# Tuning a nanobody against a Polaromonas DUF2958 protein

The target was a DUF2958 domain-containing protein from an unclassified Polaromonas, possibly just one domain of it. Its site spanned strands, loops and a little helix, mixing aromatic and aliphatic side chains with charged ones. Nothing here comes from measurement: every structure and effect was predicted.

Target sequence: MFGFTASCVGRGWSEDRSRPSQDVREKDSMKLHDEIKKRCEQYPLHSQQNVADPMLCAKLFFPLGSGAWYVAEYNPITFEAFGYVSGMDVDEWGYFSVAELLEVKVAGVFSIEVSLHFSSRPASELGILR

Starting nanobody: QVQLQESGGGLVQAGGSLRLSCAASRSTFIDLYMNWYRQPPGMQRELVATIRYDDIVYYADSVKGRFTISRDRARNTVYLQMNSLKPEDTGVYYCNALAEDADTPGNYHYWGQGTQVTVSS

Here is the predicted structure of the unmutated complex.
């Protein structure tokens, strides 16, 4: 369940000029999913269950807010991830749906993105402890 | 630390134009998301315009058709051209950059100090 709000986005955004077509949005979601799938192919769900300092394989973020989702384990068939959520109501480890994140649109045009600069690293390098 | 420096604000009559500039101290921020916000007197800060890494732009409805965001990557600078200004456009305008750093935890936004725009009737 995603928990971020559109509080930092101004009212009155035009849907005609600021909203991509449904075909473009579907293609963008597929590209984002393919990127997450590629980055996390070595870490299926439960693969780091007994690892004290799990590897984080992807970072997802919202470009107009503080929310970040660090993926440790991912199932590309079910879109379920296990990882660390930061910058929302509570910073915590847990399960989250990549499918639900990819459906987020704020002002019709802003969505969750995958960090292209994030390389796999232990959670402890970010000060994230299990 | 990243520093953002706005300039170009001032007093202008309704119907006039101003061009705001935001110079960034590091080029990596100019390549992601750069935003302009404004804070009208006694009101909350609101998003005005966004330019994405691939130059796709978004505008608040209240400024669409009148304001243009652009960037000059060589100068690490983002601009806001404001035409057909109205008294309602009065406020402090802030530059904002997304600092998505893979080696630092979090999703962090940097803010400039703001530049005052006053539109007289």
């Amino acid at each position: 369940m995603f928990g971020f709000t559109a509080s930092c986005v101004g009212r009155g955004w035009s849907e005609d000029r600021s909203r991509p077509s449904q075909d473009v949005r579907e293609k963008d979601s597929m590209k984002l999913h393919d990127e997450i799938k590629k980055r996390c192919e070595q870490y299926p769900l439960h693969s780091q269950q007994n690892v004290a300092d799990p590897m984080l394989c992807a970072k997802l973020f919202f470009p107009l807010g503080s929310g970040a989702w660090y993926v440790a384990e991912y199932n590309p068939i079910t879109f379920e991830a296990f990882g660390y959520v930061s910058g929302m109501d509570v910073d915590e480890w847990g399960y989250f749906s990549v499918a639900e994140l990819l459906e987020v649109k704020v002002a019709g045009v802003f969505s969750i993105e995958v960090s292209l600069h994030f390389s796999s690293r232990p959670a402890s390098e970010l000060g994230i402890l299990r | 630390q990243v520093q953002l420096q706005e300039s170009g604000g001032g007093l202008v009559q309704a119907g006039g134009s101003l061009r705001l500039s935001c110079a960034a101290s590091r080029s990596t921020f100019i390549d992601l998301y750069m935003n302009w916000y404004r804070q009208p007197p006694g009101m909350q800060r609101e998003l005005v315009a966004t330019i994405r890494y691939d130059d796709i732009v978004y505008y608040a409805d209240s400024v669409k058709g009148r304001f243009t965001i652009s960037r000059d990557r060589a100068r690490n600078t983002v601009y806001l051209q404001m035409n057909s200004l109205k008294p309602e456009d009065t406020g402090v305008y802030y530059c904002n950059a997304l600092a998505e750093d893979a080696d630092t935890p979090g999703n962090y936004h940097y803010w400039g100090q703001g530049t005052q725009v006053t539109v007289s009737s």

Numbering runs sequentially along each chain, with no antibody scheme. Every swap was in the nanobody, and each mutant was compared with the parent sequence, meaning the best design up to that point.

## CDR1, CDR2 and the target's central patch

As a result of L32H in CDR1 and Y53E in CDR2, predicted affinity was gained. L32 had made no steady contact, and Y53 only grazed target E113. H32 now lay against target H117 and hydrogen-bonded to it. E53 did likewise, while also contacting target F61 and L116 and bonding to the L116 backbone. Polar partners plausibly suited the histidine, though neither swap was tested alone. Both entered the parent sequence.

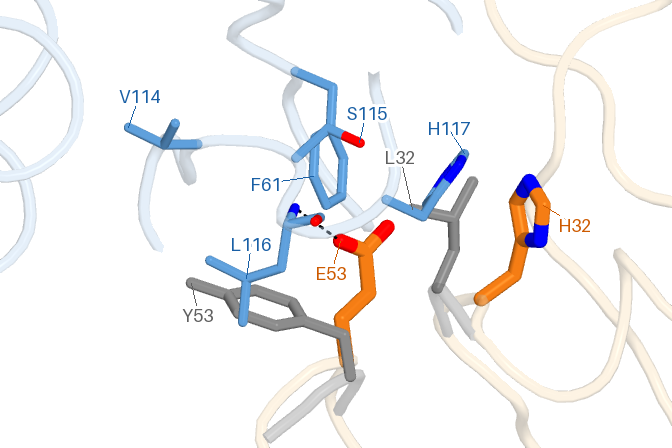
Y53E and L32H near target F61, L116 and H117, with old side chains gray, new ones orange and target residues blue. These views use one predicted model apiece and draw its polar contacts as dashes; some don't hold up in repeat predictions, and the text doesn't count them.

Modeled next were the reversion E53Y and G106E in CDR3, which appeared to impair binding. Tyrosine gave up the glutamate's contacts with target F61, L116 and H117, and binder H32 stopped resting on H117. Position 106 lost its backbone hydrogen bond to target Y70 and put a negative charge near target D91. Lost bonds and charge repulsion could both have contributed, and the pair was dropped.

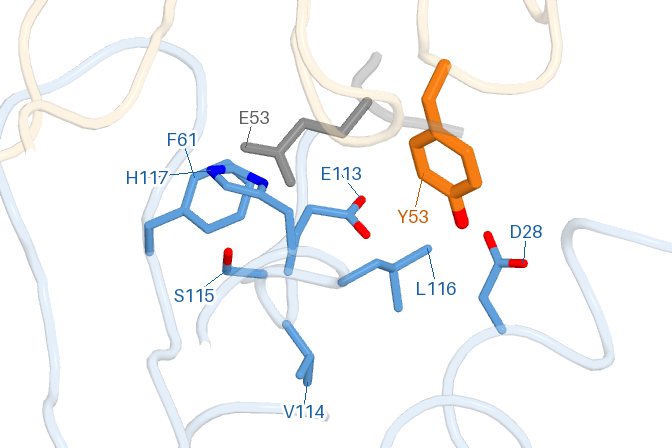
E53Y beside target F61, E113, L116 and H117.

The swaps Y58T in CDR2 and N107Y in CDR3 seemed to hurt predicted binding badly. Y58 had lain against target W13, E15, V109 and F110, a mostly hydrophobic surface that threonine would struggle to cover. N107 had touched target S66 and hydrogen-bonded to K59 and the G67 backbone. The mutant could not be placed reliably, so there were no new contacts to read.

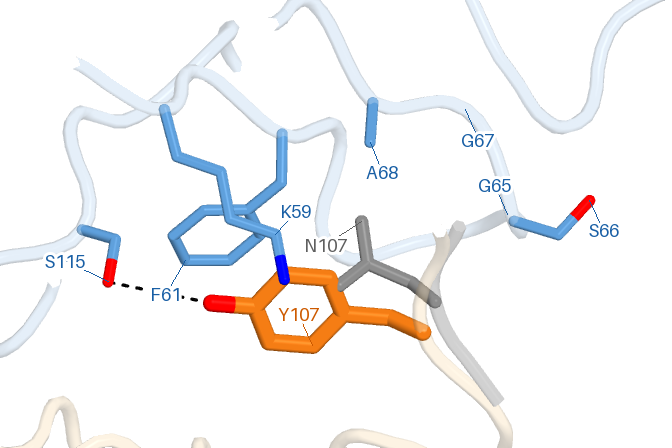
N107Y near target K59, S66 and G67.

Under Y33Q in CDR1 and Y59F in CDR2, modeled affinity moved downward. Y33 had contacted target F61, P63 and E113 and hydrogen-bonded to E113, whereas glutamine only bonded to the P63 backbone. Position 59 lost its backbone pairing with target S14. Since that pairing never involved the tyrosine hydroxyl, its loss may have reflected the accompanying shift in pose. Neither swap was kept.

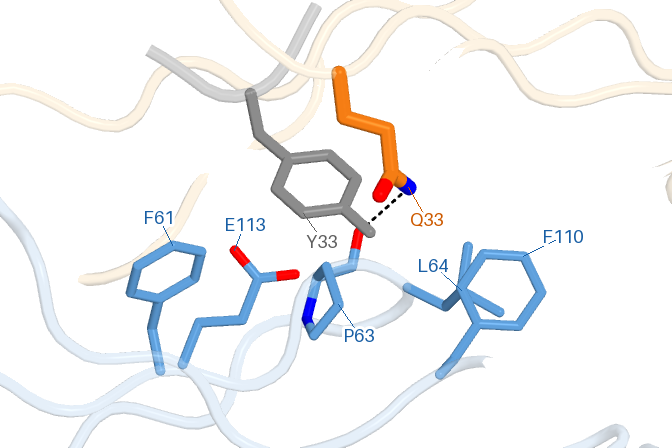
Y33Q among target F61, P63 and E113.

The mutant combining Y33A with N107D and H109N in CDR3 was expected to bind far less avidly than the parent sequence. Alanine removed the ring that had met target F61, P63 and E113. Aspartate put a charge where N107 had bonded to target K59 and the G67 backbone, while H109 had only brushed target P63, L64 and G65. No dependable complex emerged, leaving the blame unassigned.

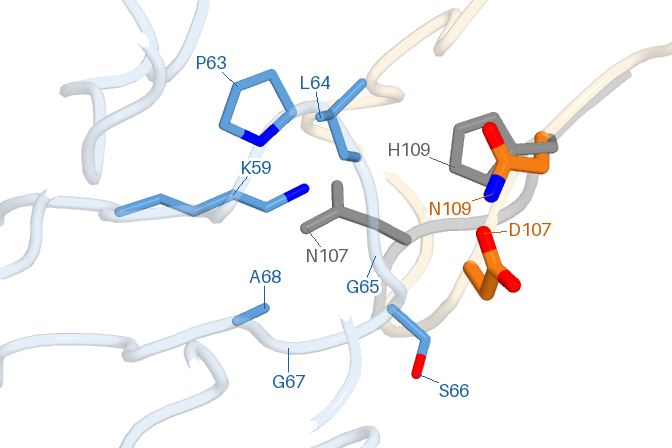
N107D and H109N by target K59 and the loop around G65.

## CDR3 and the target's C-terminal end

I30V in CDR1, with P105G and G106R in CDR3, probably made a better binder by prediction. The pose shifted, and V30 reached target H117, where I30 had had no steady contact. P105 had sat against target Y70, Y84, S86 and I128; glycine instead made a backbone hydrogen bond to target K59. Position 106 traded its bond to target Y70 for an arginine lying along target L126 and bonding to its backbone.

Glycine's flexibility may have let the loop resettle, but the swaps were not separated. All three joined the parent sequence, even though binder E53 lost its hold on target F61 and L116.

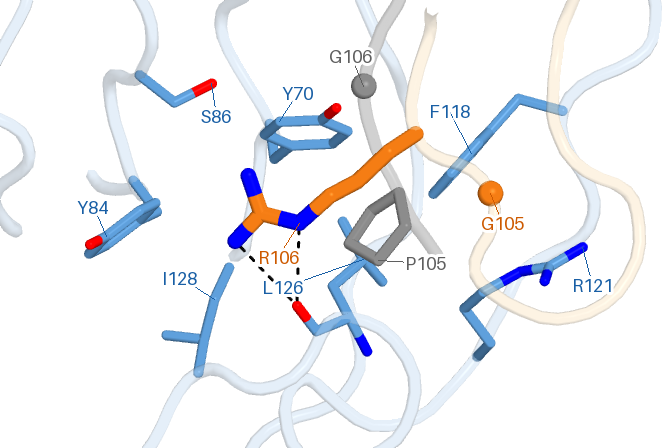
P105G and G106R near target Y70, Y84, S86, L126 and I128.

## Around the target's F61, P63 and E113

With Y33V and the CDR3 swap D103N, a great deal of predicted affinity was lost. Valine touched target F61 and P63 but gave up the tyrosine's contact and hydrogen bond with E113. Position 103 only skimmed target R121 and E125 with either side chain, which made position 33 the likelier cause.

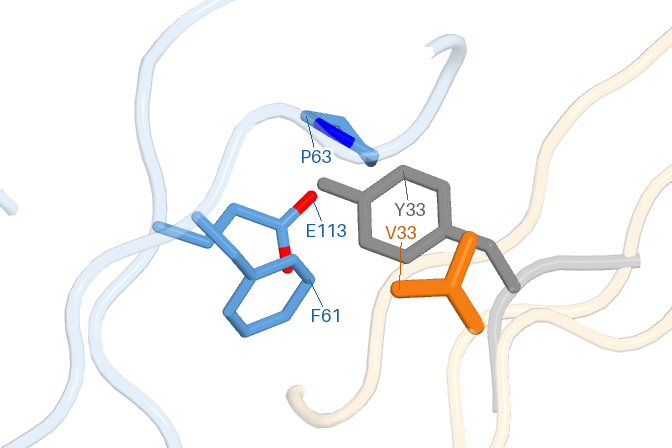
Y33V next to target F61, P63 and E113.

Y33V was then modeled alone, and it appeared to impair binding severely. Valine again met target F61 and P63 without reaching E113, and a new salt bridge from binder E100 to target R121 did not compensate. This swap was therefore enough for a large loss. A short hydrophobic side chain apparently could not replace tyrosine's broad ring and hydroxyl.

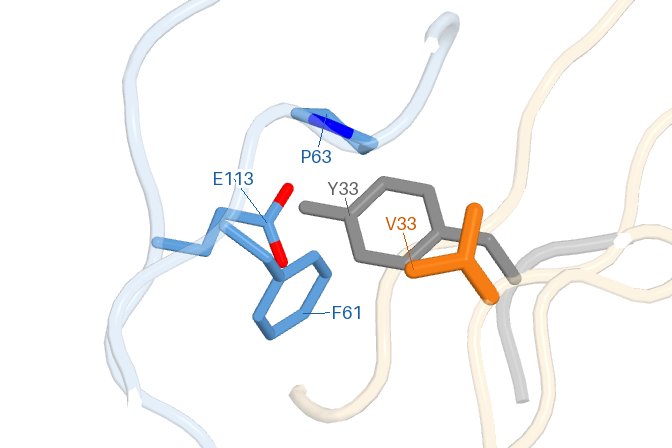
Y33V alone, with target F61, P63 and E113.

The L98I change in CDR3 seemed to hurt in the prediction. Leucine had nestled against target F61 and P63, while isoleucine hardly met P63, and binder H109 lost contact with target L64. The two side chains are equal in size, so shape was the likely issue: isoleucine branches closer to the backbone. Leucine stayed.

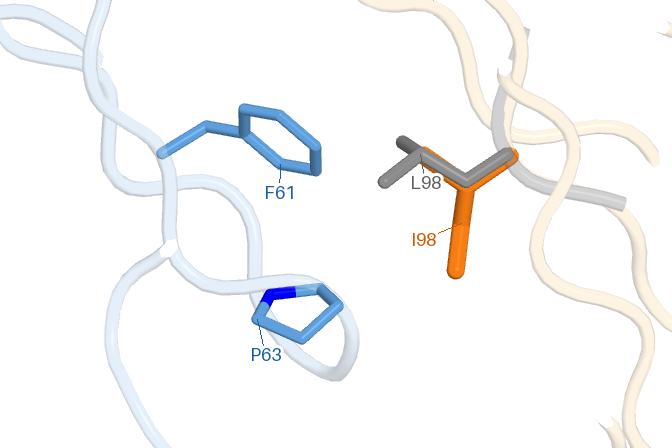
L98I facing target F61 and P63.

Under I56F in CDR2 and L98V, computed affinity fell sharply. Phenylalanine exchanged a contact with target R17 for V24, R25 and V109, while valine, like isoleucine before it, kept only a faint touch on target P63. The pose shifted, pulling binder L47 and Y58 off target W13 and breaking binder V57's backbone pairing with target D16. The bulkier ring may have displaced CDR2, although its share of the loss was not isolated.

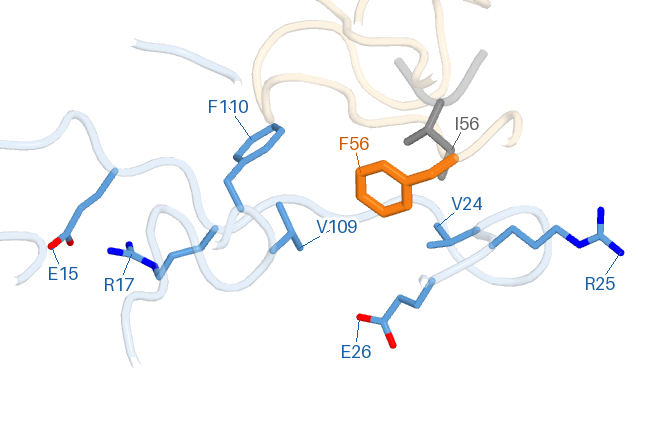
I56F near target R17, V24, R25 and V109.

## Across the three CDRs

The A102L mutant, altered in CDR3, was predicted to bind more avidly than the parent sequence. Both residues made the same backbone hydrogen bond to target R121, so local contacts did not explain the gain. Elsewhere, binder H32 picked up target F61, L47 picked up target F110 and E53 settled against target H117, while binder H109 left target L64. The effect may have been indirect. A102L was carried forward.

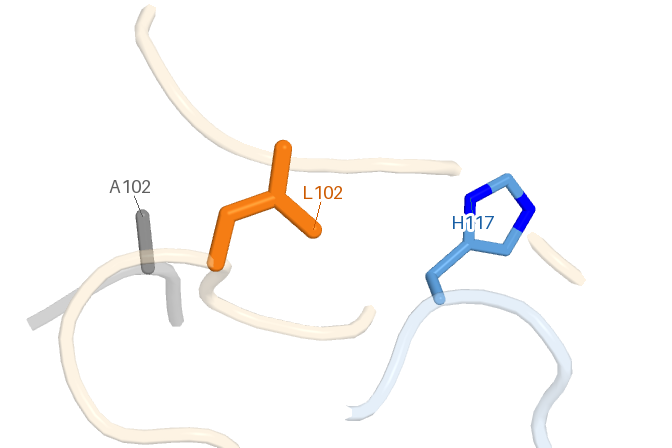
A102L shown with target H117.

Y33F, together with E100Q and G105I in CDR3, probably gave a much worse binder in the model. Phenylalanine kept ring contacts with target P63 and E113 and added F61, but lacked the hydroxyl to bond to E113. Glutamine lost E100's salt bridge to target K59 and hydrogen bond to S115. I105 left target K59 to contact Y84, S86, L126 and I128 and bond to Y70 and S86. Those additions apparently could not offset the lost polar interactions, and all three swaps were discarded.

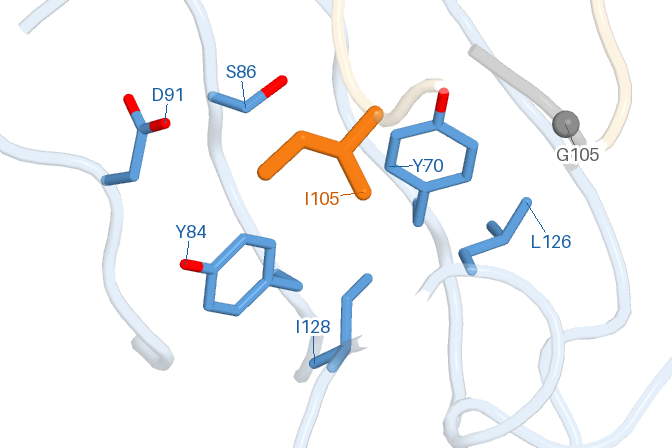
G105I among target Y70, Y84, S86, L126 and I128.

As a result of Y33V and the CDR2 swap R52K, much predicted affinity was lost. Lysine formed a salt bridge with target E113, which arginine had only grazed, but valine retained just target P63. Binder V30 and H32 also came away from target H117 and F61, respectively. Engaging E113 from another position did not appear to replace the tyrosine.

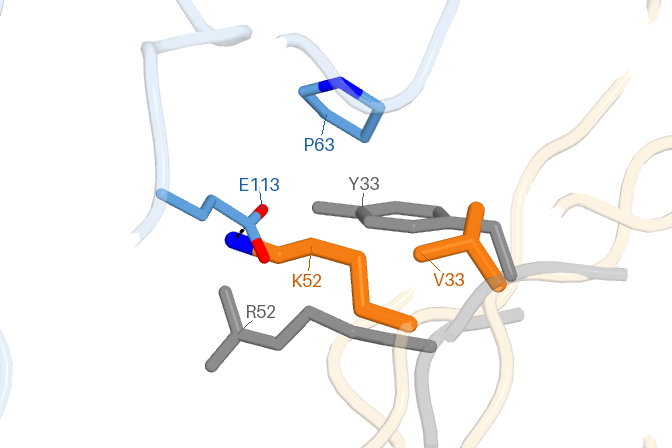
Y33V and R52K beside target P63 and E113.

The next model carried Y33L and L98Y, which appeared to impair binding greatly. In the parent sequence, Y33 met target P63 and E113, and L98 met target F61 and P63. Exchanging their side chains removed the hydroxyl from position 33 and may have crowded position 98. That remained a guess, because no trustworthy binding arrangement was found.

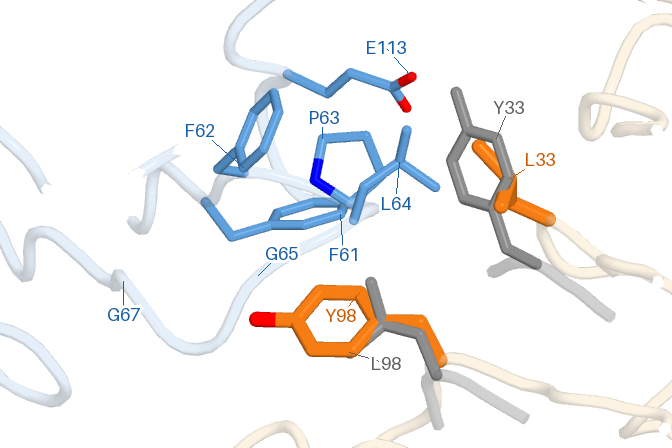
Y33L and L98Y around target F61, P63 and E113.

D31I in CDR1 with R52K seemed to do essentially nothing to predicted binding. Position 31 had no steady contact before or after. K52 again gained the salt bridge to target E113, but binder E53 no longer lay against target H117, and binder V57 lost target D16. Gains and losses may have canceled, so the parent sequence stood. The result also pointed to Y33V as the main trouble in its earlier pairing with R52K.

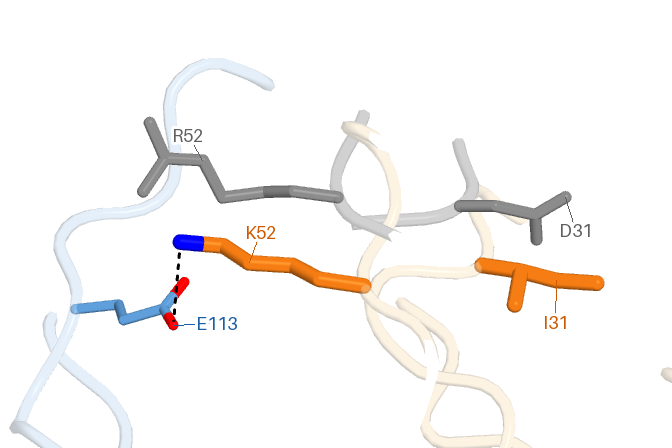
R52K and D31I, with target E113.

## CDR2 and the target's W13 strand

Under V57T in CDR2, modeled affinity hardly moved. Valine had touched target D16 and paired with it backbone to backbone, whereas the similarly shaped threonine made only glancing contact with target D16 and R19. That pairing apparently contributed little. The swap was not adopted.

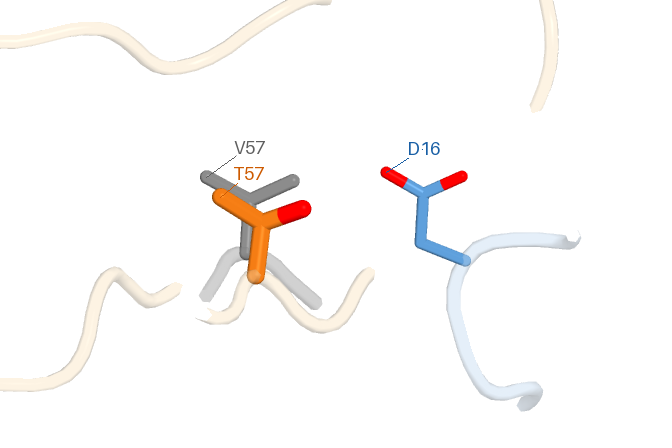
V57T next to target D16.

The Y58D and N107V mutant was expected to bind far less avidly than the parent sequence. Aspartate replaced the ring covering target W13, E15, V109 and F110 with a small charged group, a poor match in principle for hydrophobic neighbors and a glutamate. Valine's side chain could not hydrogen-bond to target K59 as N107 had. Without a credible predicted complex, either explanation was tentative.

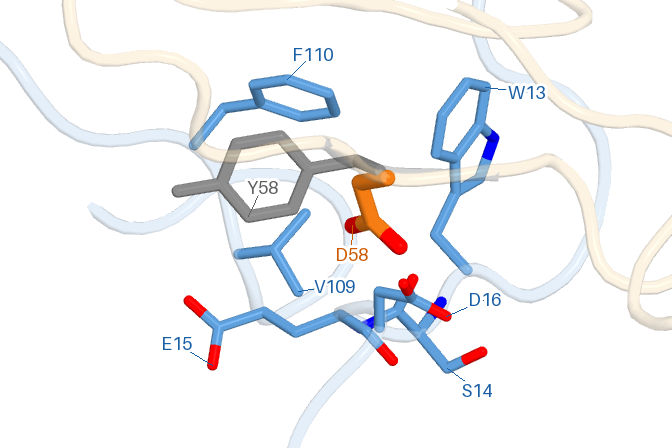
Y58D near target W13, E15, V109 and F110.

Y58P, with T104N and G105R in CDR3, probably made a far worse binder by prediction. Proline left only a faint contact with target V109 out of Y58's broad footprint. N104 lost the backbone bond to target R121, and R105 left target K59 to bond with Y70, Y84 and S86 and touch I128. The pose shifted, and binder V30, H32 and L102 lost their target contacts too. Losing the ring fitted the other results at position 58, though it was never tested alone.

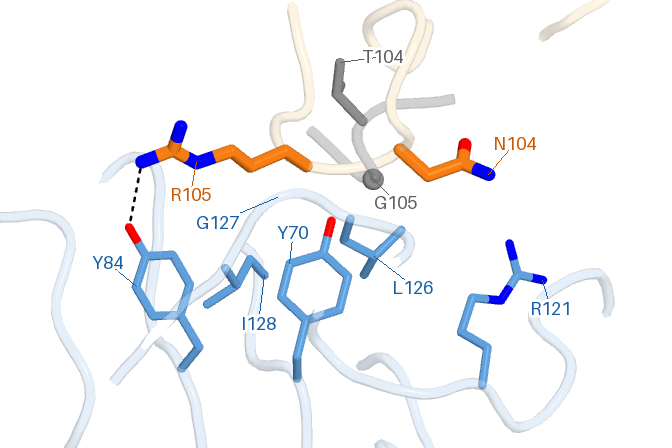
G105R and T104N near target Y70, Y84, R121 and I128.

## What this target wants from a binder

The overall best was the parent sequence established by A102L, carrying I30V, L32H, Y53E, A102L, P105G and G106R. It was predicted to bind far better than the start, with a confidently modeled interface.

Final nanobody: QVQLQESGGGLVQAGGSLRLSCAASRSTFVDHYMNWYRQPPGMQRELVATIREDDIVYYADSVKGRFTISRDRARNTVYLQMNSLKPEDTGVYYCNALAEDLDTGRNYHYWGQGTQVTVSS

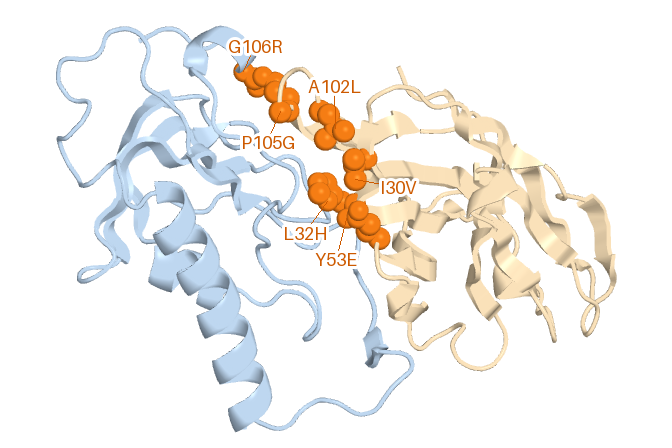
The whole final complex, with the target pale blue, the binder pale orange and side chains that differ from the start as orange spheres.

The predictions favored a hydrophobic core with specific polar partners around it. Binder position 33 wanted tyrosine, its ring against target P63 and its hydroxyl available to E113. Position 98 preferred leucine against target F61 and P63. Both had support from single swaps. Binder Y58, alongside L47 and T50, covered the target's W13, V109 and F110 patch, and every mutant lacking that ring fared far worse, though always with other swaps present.

Around this core, the favored design placed binder V30 and E53 at target H117, H32 at target F61, and E100 and N107 at target K59. In CDR3 it had L102, a small G105, and R106 reaching target L126. Of these, only L102 was tested alone.

The predictions argued against replacing Y33 or Y58, putting isoleucine or valine at 98, and, less certainly, neutralizing E100, replacing N107 or placing an acid at 106 near target D91. Positions 31, 52 and 57 tolerated the swaps tried without benefit. Extra contacts from a bulky residue at 105, or an added salt bridge to target E113, did not rescue mutants that had lost one of the two key tyrosines.